# Substitutions in a minibinder against the C-type lectin lectoxin-Thr1-like

The target was the C-type lectin lectoxin-Thr1-like, from Colubroidea.

Target sequence: MQRFLFLNFGLLVVALSLSGAKGCCPQEWFSRGAFCYKVFEEAKTWEEAEKYCKKYKHGCHLACLDDKEELEDMAVHISQKFHVDNIWIGLSRPSQEENWKWGDGSKLSYTSWKSGKPNNKQKNKNCVELWAESGYKNWNNEECASLRPFFCQCLF

Starting binder sequence: DYERLLLNDPGSDDPPALLYYLLREDGLSADEAAERLAEIIAAAAPRASDETLERLFRDYRYFKRRLKEDPSAEGFLEQ

Computed backbone of the complex, before any changes:
């Protein structure tokens, strides 16, 4: 371990990053705050999509969009680049009787459900997608086994 | 050493909130401090352990949401 480098490198990295932080996200990823975001068009089940995001890097999940302004920014970004079906995000529940949780384990607080959702009459709709017809601004609950494009959010 | 707090602390404190508070005390506006915090986290992330990175992901999201829901929450950091 390089204690001198760690201390001075940490300060140097901070200074350099503050001066050039725009380049922190990989090519084709959208930057917002410390996070980088990307839509993946290859359709996967919710579980496969979450595993894909997590395999990309440990600080990656299906996007956890628990802020209205963040959701709206992402919806605009998605709408400008893609005209695809609904898109998986990182909200799910183990069963209809359990609480919704984001993939990072955080509890649900902000919501943007499509009118009449979540639909609790069908017991297997325990994963959440951005609803394309709303311009990706509203959430729909859907069967986790459905194949959808998906949206990753990462710290790189 | 604030980057050390981000990288090595197992999470009994709130490293994003602490760093934001220190940036505000340096005279940055709320927006400037939030932007600077994001840059610092992004710079630290490539060197974070897997456990630290997963913690930062959640802690940073929680901090951002908390600050938005109750801007006065900055007060608990000023004690």
């Amino acid at each position: 371990m390089q204690r001198f480098l760690f201390l001075n490198f940490g300060l140097l990295v901070v200074a350099l990053s503050l001066s050039g932080a725009k380049g922190c996200c990989p090519q084709e990823w959208f930057s917002r705050g410390a996070f980088c975001y990307k839509v993946f068009e290859e359709a996967k089940t919710w579980e496969e999509a979450e595993k894909y995001c997590k395999k990309y890097k440990h600080g990656c999940h299906l996007a956890c969009l628990d802020d209205k302004e963040e959701l709206e920014d992402m919806a605009v970004h998605i709408s400008q680049k893609f005209h695809v079906d609904n898109i998986w995000i990182g909200l799910s529940r183990p069963s209809q009787e359990e609480n919704w949780k984001w993939g990072d384990g955080s509890k649900l607080s902000y919501t943007s459900w499509k009118s009449g959702k979540p639909n609790n009459k069908q017991k297997n709709k325990n994963c959440v997608e951005l609803w394309a017809e709303s311009g990706y601004k509203n959430w729909n609950n859907e069967e986790c086994a459905s194949l959808r494009p998906f949206f990753c959010q990462c710290l790189f | 050493d604030y980057e050390r707090l981000l990288l090595n602390d197992p999470g009994s404190d709130d490293p994003p909130a602490l760093l934001y508070y220190l940036l505000r005390e340096d005279g940055l506006s709320a927006d400037e401090a939030a932007e600077r915090l994001a840059e610092i986290i992004a710079a630290a992330a490539p060197r974070a352990s897997d456990e630290t990175l997963e913690r930062l992901f959640r802690d940073y999201r929680y901090f951002k949401r908390r600050l938005k829901e109750d801007p006065s929450a900055e007060g608990f950091l000023e004690q």

Every structure here, and every verdict on whether binding rose, fell or held, was computed rather than measured.

## Candidate 1: R65Y

In the prediction, R65Y seemed to hurt binding badly. The arginine, on binder helix 4, had formed a salt bridge with target D66 and a hydrogen bond to target S109. With tyrosine the binder could not be placed reliably, so there were no new contacts to read. Losing the positive charge beside that aspartate was a plausible cause.

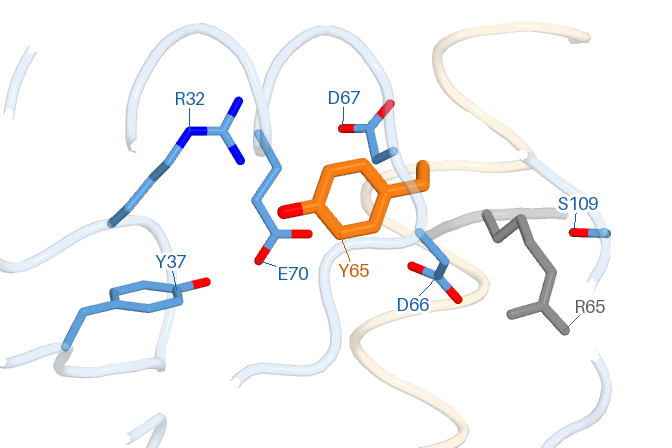
R65Y laid onto the earlier pose, with the old side chain in gray, the new one in orange and target residues, including D66 and S109, in blue. These views use one predicted model apiece and draw its polar contacts as dashes; the text follows the consensus of the predictions, so the two can differ.

## Candidate 2: A43Y

Against the target, A43Y made for a far worse predicted binder. This helix 3 alanine had only grazed target V13 and S17, and the tyrosine version yielded no trustworthy complex. There may have been too little room for an aromatic ring, though such faint contacts offered little evidence.

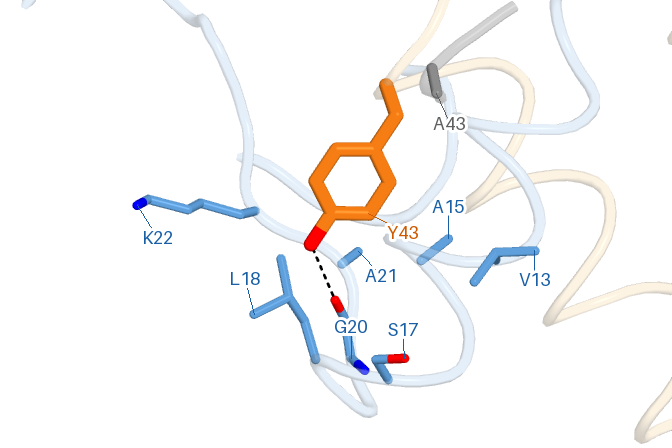
A43Y, with target residues including V13, S17 and K22.

## Candidate 3: R61K

The R61K variant was predicted to bind much more weakly. From helix 4, the arginine had lain against target F35 and C64, formed salt bridges with D66 and D104, and hydrogen-bonded to S106. Lysine left the binding mode unresolved despite keeping the charge. The site probably depended on the flat guanidinium group, which reaches farther and donates hydrogen bonds across a wider span than an amine.

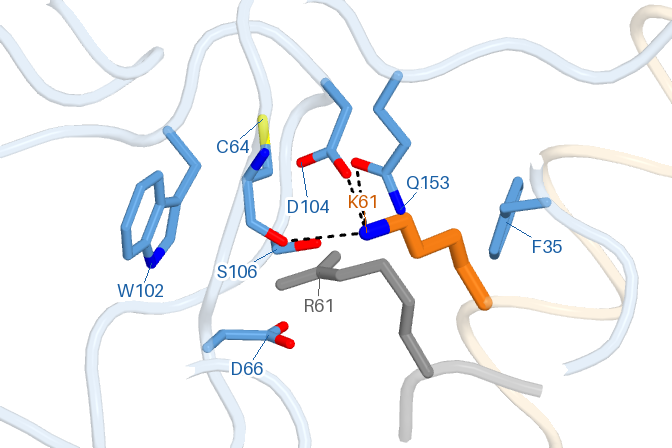
R61K among target F35, C64, D66, D104 and S106.

## Candidate 4: R58V

The computed effect of R58V was stronger binding. The helix 4 arginine had rested against target D104 without forming a salt bridge, and valine kept that contact with a shorter, less flexible side chain. The binder also shifted, bringing its Y2 against target L12 and L16 and its L22 against target F9. Either the compact side chain or the added hydrophobic contact could have helped. This candidate replaced the starting design as the incumbent.

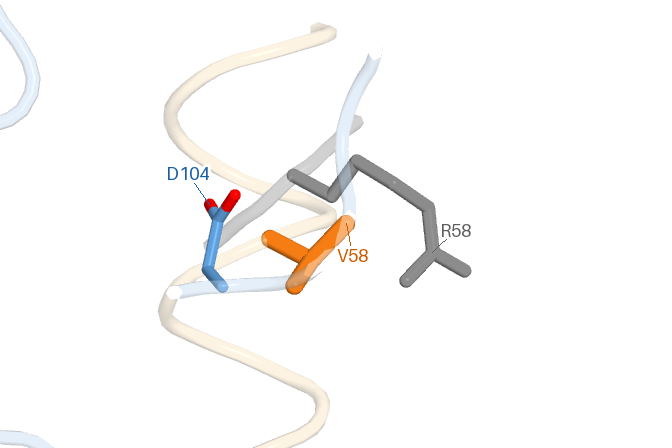
R58V beside target D104.

## Candidate 5: R61K on the V58 background

Made on the new incumbent, R61K again seemed to damage predicted binding severely. The arginine had still engaged target F35, C64, D66, D104 and S106, and lysine again gave no dependable placement. Seeing this in both backgrounds strengthened the inference that charge alone was insufficient.

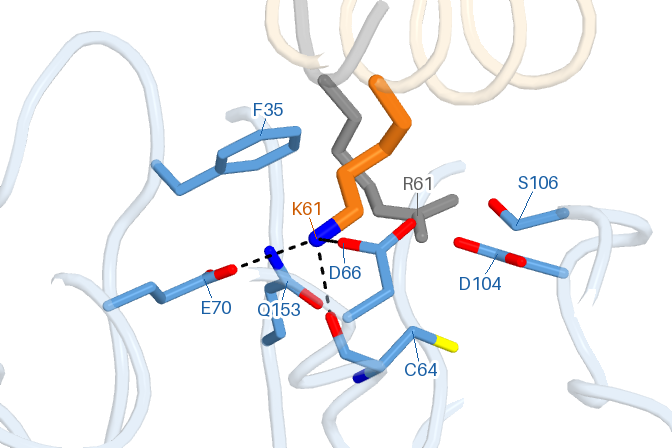
R61K with target residues including F35, D66, E70, D104 and S106.

## Candidate 6: L19V

L19V made for a better binder in the model. Neither leucine nor valine at this helix 2 position held a lasting contact with the target. The pose moved, however: binder R61 settled against target D66, while the recently acquired contacts of binder Y2 and L22 disappeared, suggesting that they were dispensable. The benefit was presumably indirect, perhaps through the packing of the binder's own helices. The incumbent now carried L19V/R58V.

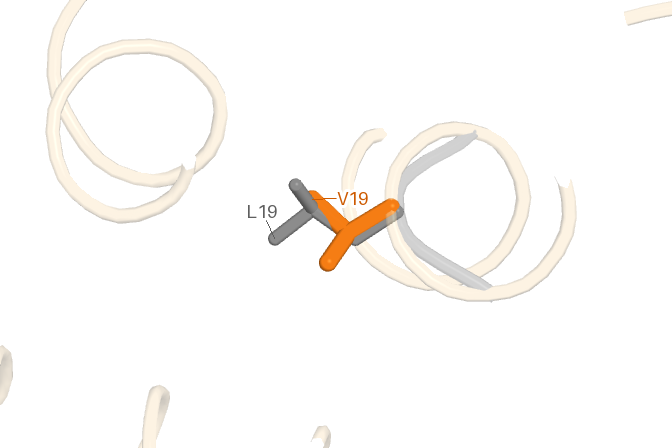
L19V, with the old binder laid onto the new pose and no target residue near enough to draw.

## Candidate 7: E54D

The E54D variant was expected to bind about as well as the incumbent. On helix 4, glutamate had touched target H58 and hydrogen-bonded to target H61. The shorter aspartate stayed against H58 and hydrogen-bonded instead to that histidine and the backbone of target G59, while binder L53 also reached H58. One polar arrangement apparently compensated for the other, and the incumbent kept E54.

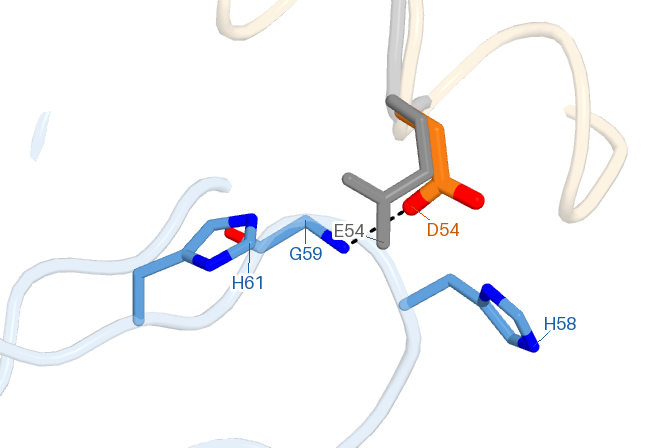
E54D with target H58, G59 and H61.

## Candidate 8: I41V

The predicted effect of I41V was weaker binding. The helix 3 isoleucine had contacted target A34, and valine touched both A34 and L155. Binder L53 gained contact with target G59, and binder K68 a salt bridge to target D67. However, binder Y60 lost its hydrogen bond to the A34 backbone, and binder R61 its close fit against target D66 and W102. Those losses seemingly outweighed the gains.

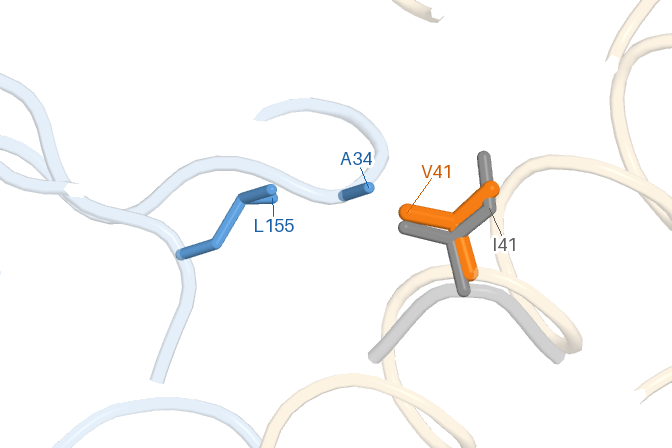
I41V beside target A34 and L155.

## Candidate 9: E25R

E25R seemed not to matter for modelled binding. Neither side chain at this helix 2 position engaged the target consistently, which probably explained why even a charge reversal was tolerated. The substitution was not carried forward.

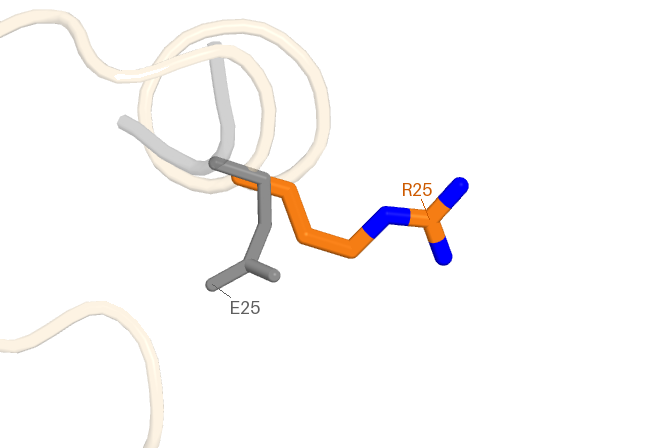
E25R, with no target residue close enough to show.

## Candidate 10: F57I

Against the target, F57I made for a poorer predicted binder. The phenylalanine on helix 4 had spread across target F35, G59, H61, C64, D104, Q153 and L155, whereas isoleucine no longer reached H61, C64 or Q153. Binder E54 and Y60 also lost their hydrogen bonds, and binder V58 slid from target D104 to G105. New contacts, including a hydrogen bond from binder R61 to the target C64 backbone, did not compensate. This broad patch appeared to suit a flat ring better than a smaller, branched side chain.

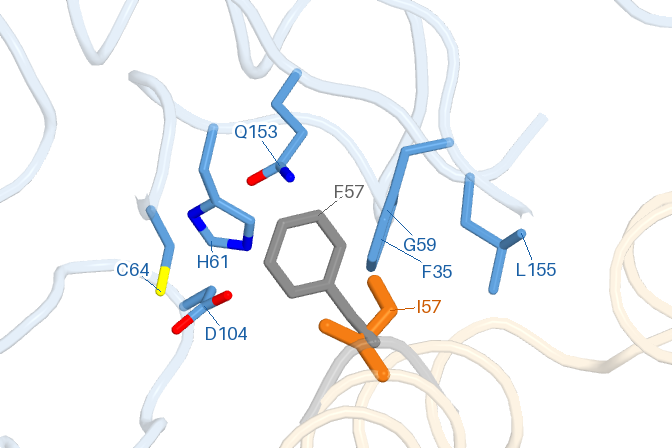
F57I among target F35, H61, C64, Q153 and L155.

## Candidate 11: E3R

The E3R variant bound less well in the calculation. Position 3, on binder helix 1, had no persistent target contact before or after. Elsewhere, binder I41 reached target L155 and binder K68 formed a salt bridge with target D67. These gains did not explain the decline.

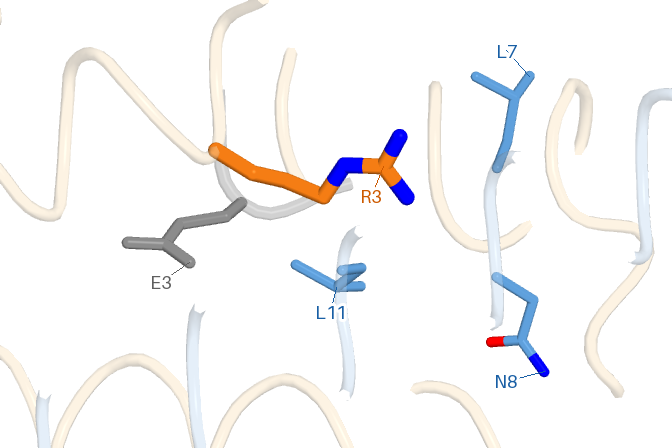
E3R near target L7, N8 and L11.

## Candidate 12: L53Y

The expected effect of L53Y was much weaker binding. The helix 4 leucine had leaned on target K57. Tyrosine kept that contact, added target G59 and L155, and hydrogen-bonded to the L155 backbone, while binder I41 also reached L155. Meanwhile binder E54 lost its hydrogen bond to target H61, and binder R65 its packing against target D66. The larger ring may have disturbed the seating of the helix, although the contacts hardly accounted for so large a drop.

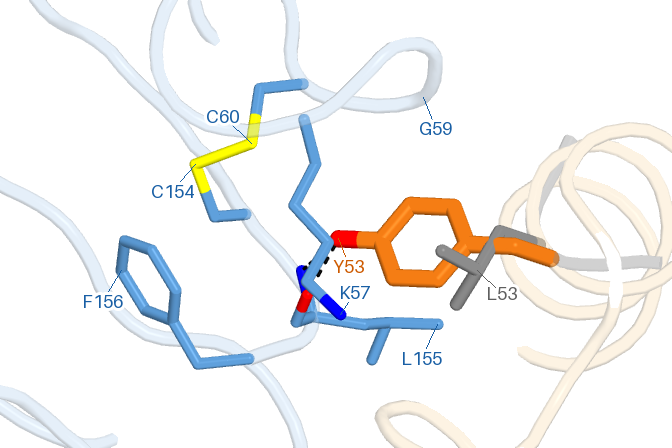
L53Y with target residues including K57, G59 and L155.

## Candidate 13: E54Y

E54Y seemed to hurt computed binding greatly. Tyrosine lay against target H61 but gave up the glutamate's hydrogen bond to it, along with the contact with target H58. Binder Y60 lost its bond to the target A34 backbone, and binder R61 its packing against target D66 and W102, though binder K68 gained a salt bridge to target D67. Since aspartate had been tolerated, the position appeared to prefer a modestly sized acidic group beside the histidines.

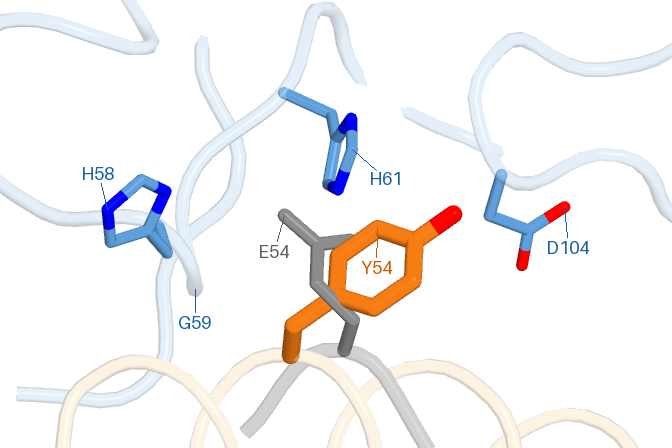
E54Y with target H58, G59, H61 and D104.

## Candidate 14: E3M

E3M made for a worse binder in the prediction. Like the glutamate, methionine formed no stable contact with the target. Binder I41, A42 and L53 gained contacts with target L155, A34 and H58, respectively, which left the result unexplained. With arginine also unfavorable, the glutamate may have mattered within the binder, since acidic residues often stabilize the start of a helix.

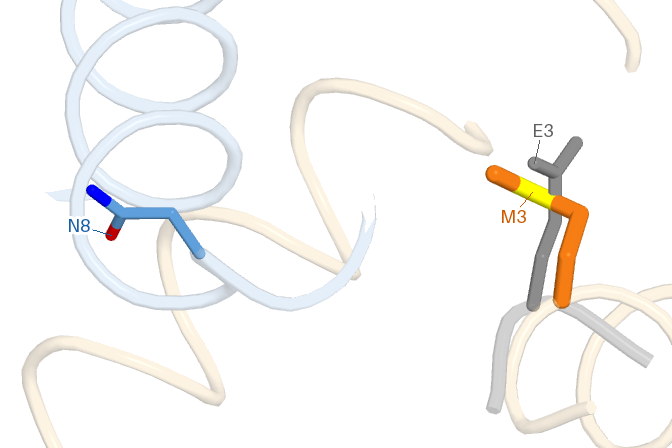
E3M near target N8.

## Candidate 15: R61F

The R61F variant was predicted to bind far worse. Phenylalanine could not reproduce the arginine's salt bridges to target D66 and D104 or its hydrogen bond to S106. The binder adopted a different pose, with the ring against target L11, F35 and L155. Together with the lysine results, this pointed to a need for both the charge and the shape of arginine.

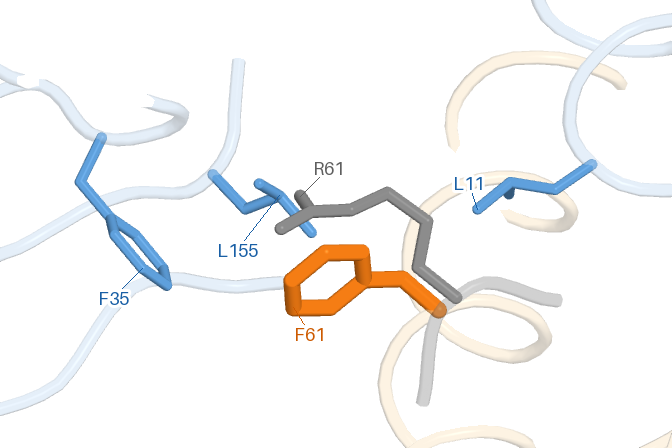
R61F, with the old binder laid onto the new pose, beside target L11, F35 and L155.

## Candidate 16: Y60P

The modelled effect of Y60P was a large loss of binding. Tyrosine had rested on target A34 and F35 and hydrogen-bonded to the A34 backbone. With proline, no convincing complex emerged. Besides removing the ring and hydroxyl, proline lacks a backbone amide hydrogen, so it probably distorted helix 4 right beside binder R61.

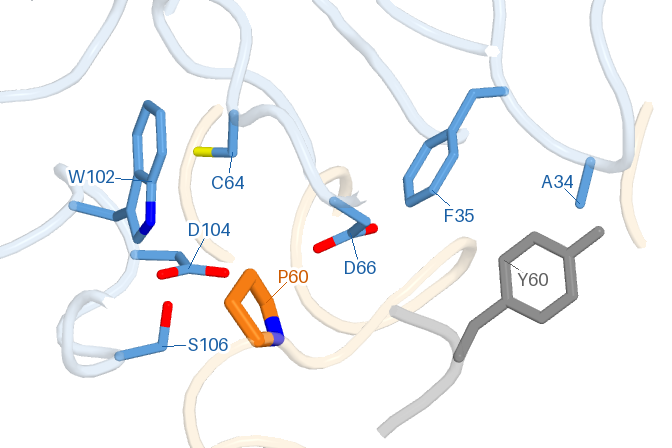
Y60P laid onto the earlier pose, with target residues including A34 and F35.

## The final design: L19V/R58V

The best design overall carried L19V/R58V. It was predicted to bind far better than the starting design, and its interface was modelled with confidence.

Final binder sequence: DYERLLLNDPGSDDPPALVYYLLREDGLSADEAAERLAEIIAAAAPRASDETLERLFVDYRYFKRRLKEDPSAEGFLEQ

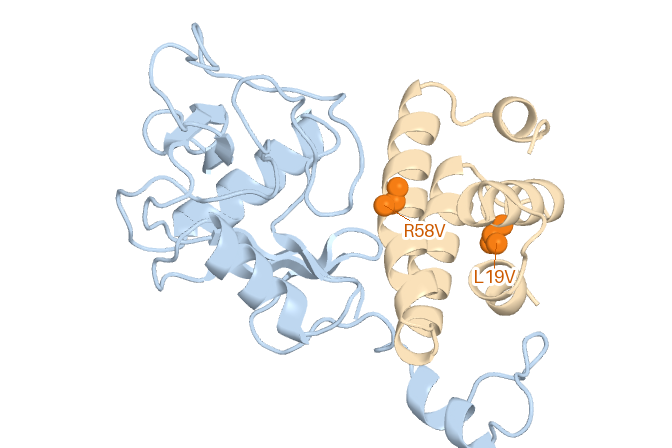
The whole final complex, with the target in pale blue, the binder in pale orange and the L19V/R58V side chains as orange spheres.

## What this target wants from a binder

The predictions favored an interface carried by an unbroken helix 4. At its center, binder position 57 preferred an aromatic ring over the target patch around F35, H61, C64 and L155, and position 61 called for arginine between target D66, D104 and S106. Binder R65 supplied further positive charge beside target D66, and binder Y60 bonded to the target A34 backbone. Binder K64 and K68 also paired with target acids, though neither was varied.

Around that center, the models favored glutamate or aspartate at binder position 54, facing target H58 and H61, with leucine at 53, isoleucine at 41 and alanine at 43. Valine was preferred at 58 and, away from the interface, at 19, while glutamate was worth keeping at 3.

The predictions argued against tyrosine at binder positions 43, 53, 54 or 65, smaller side chains at 41 or 57, proline within helix 4, and even a conservative replacement of R61. Extra contacts often appeared in weaker predicted binders, so preserving the central packing and polar network looked more valuable than adding contacts around it.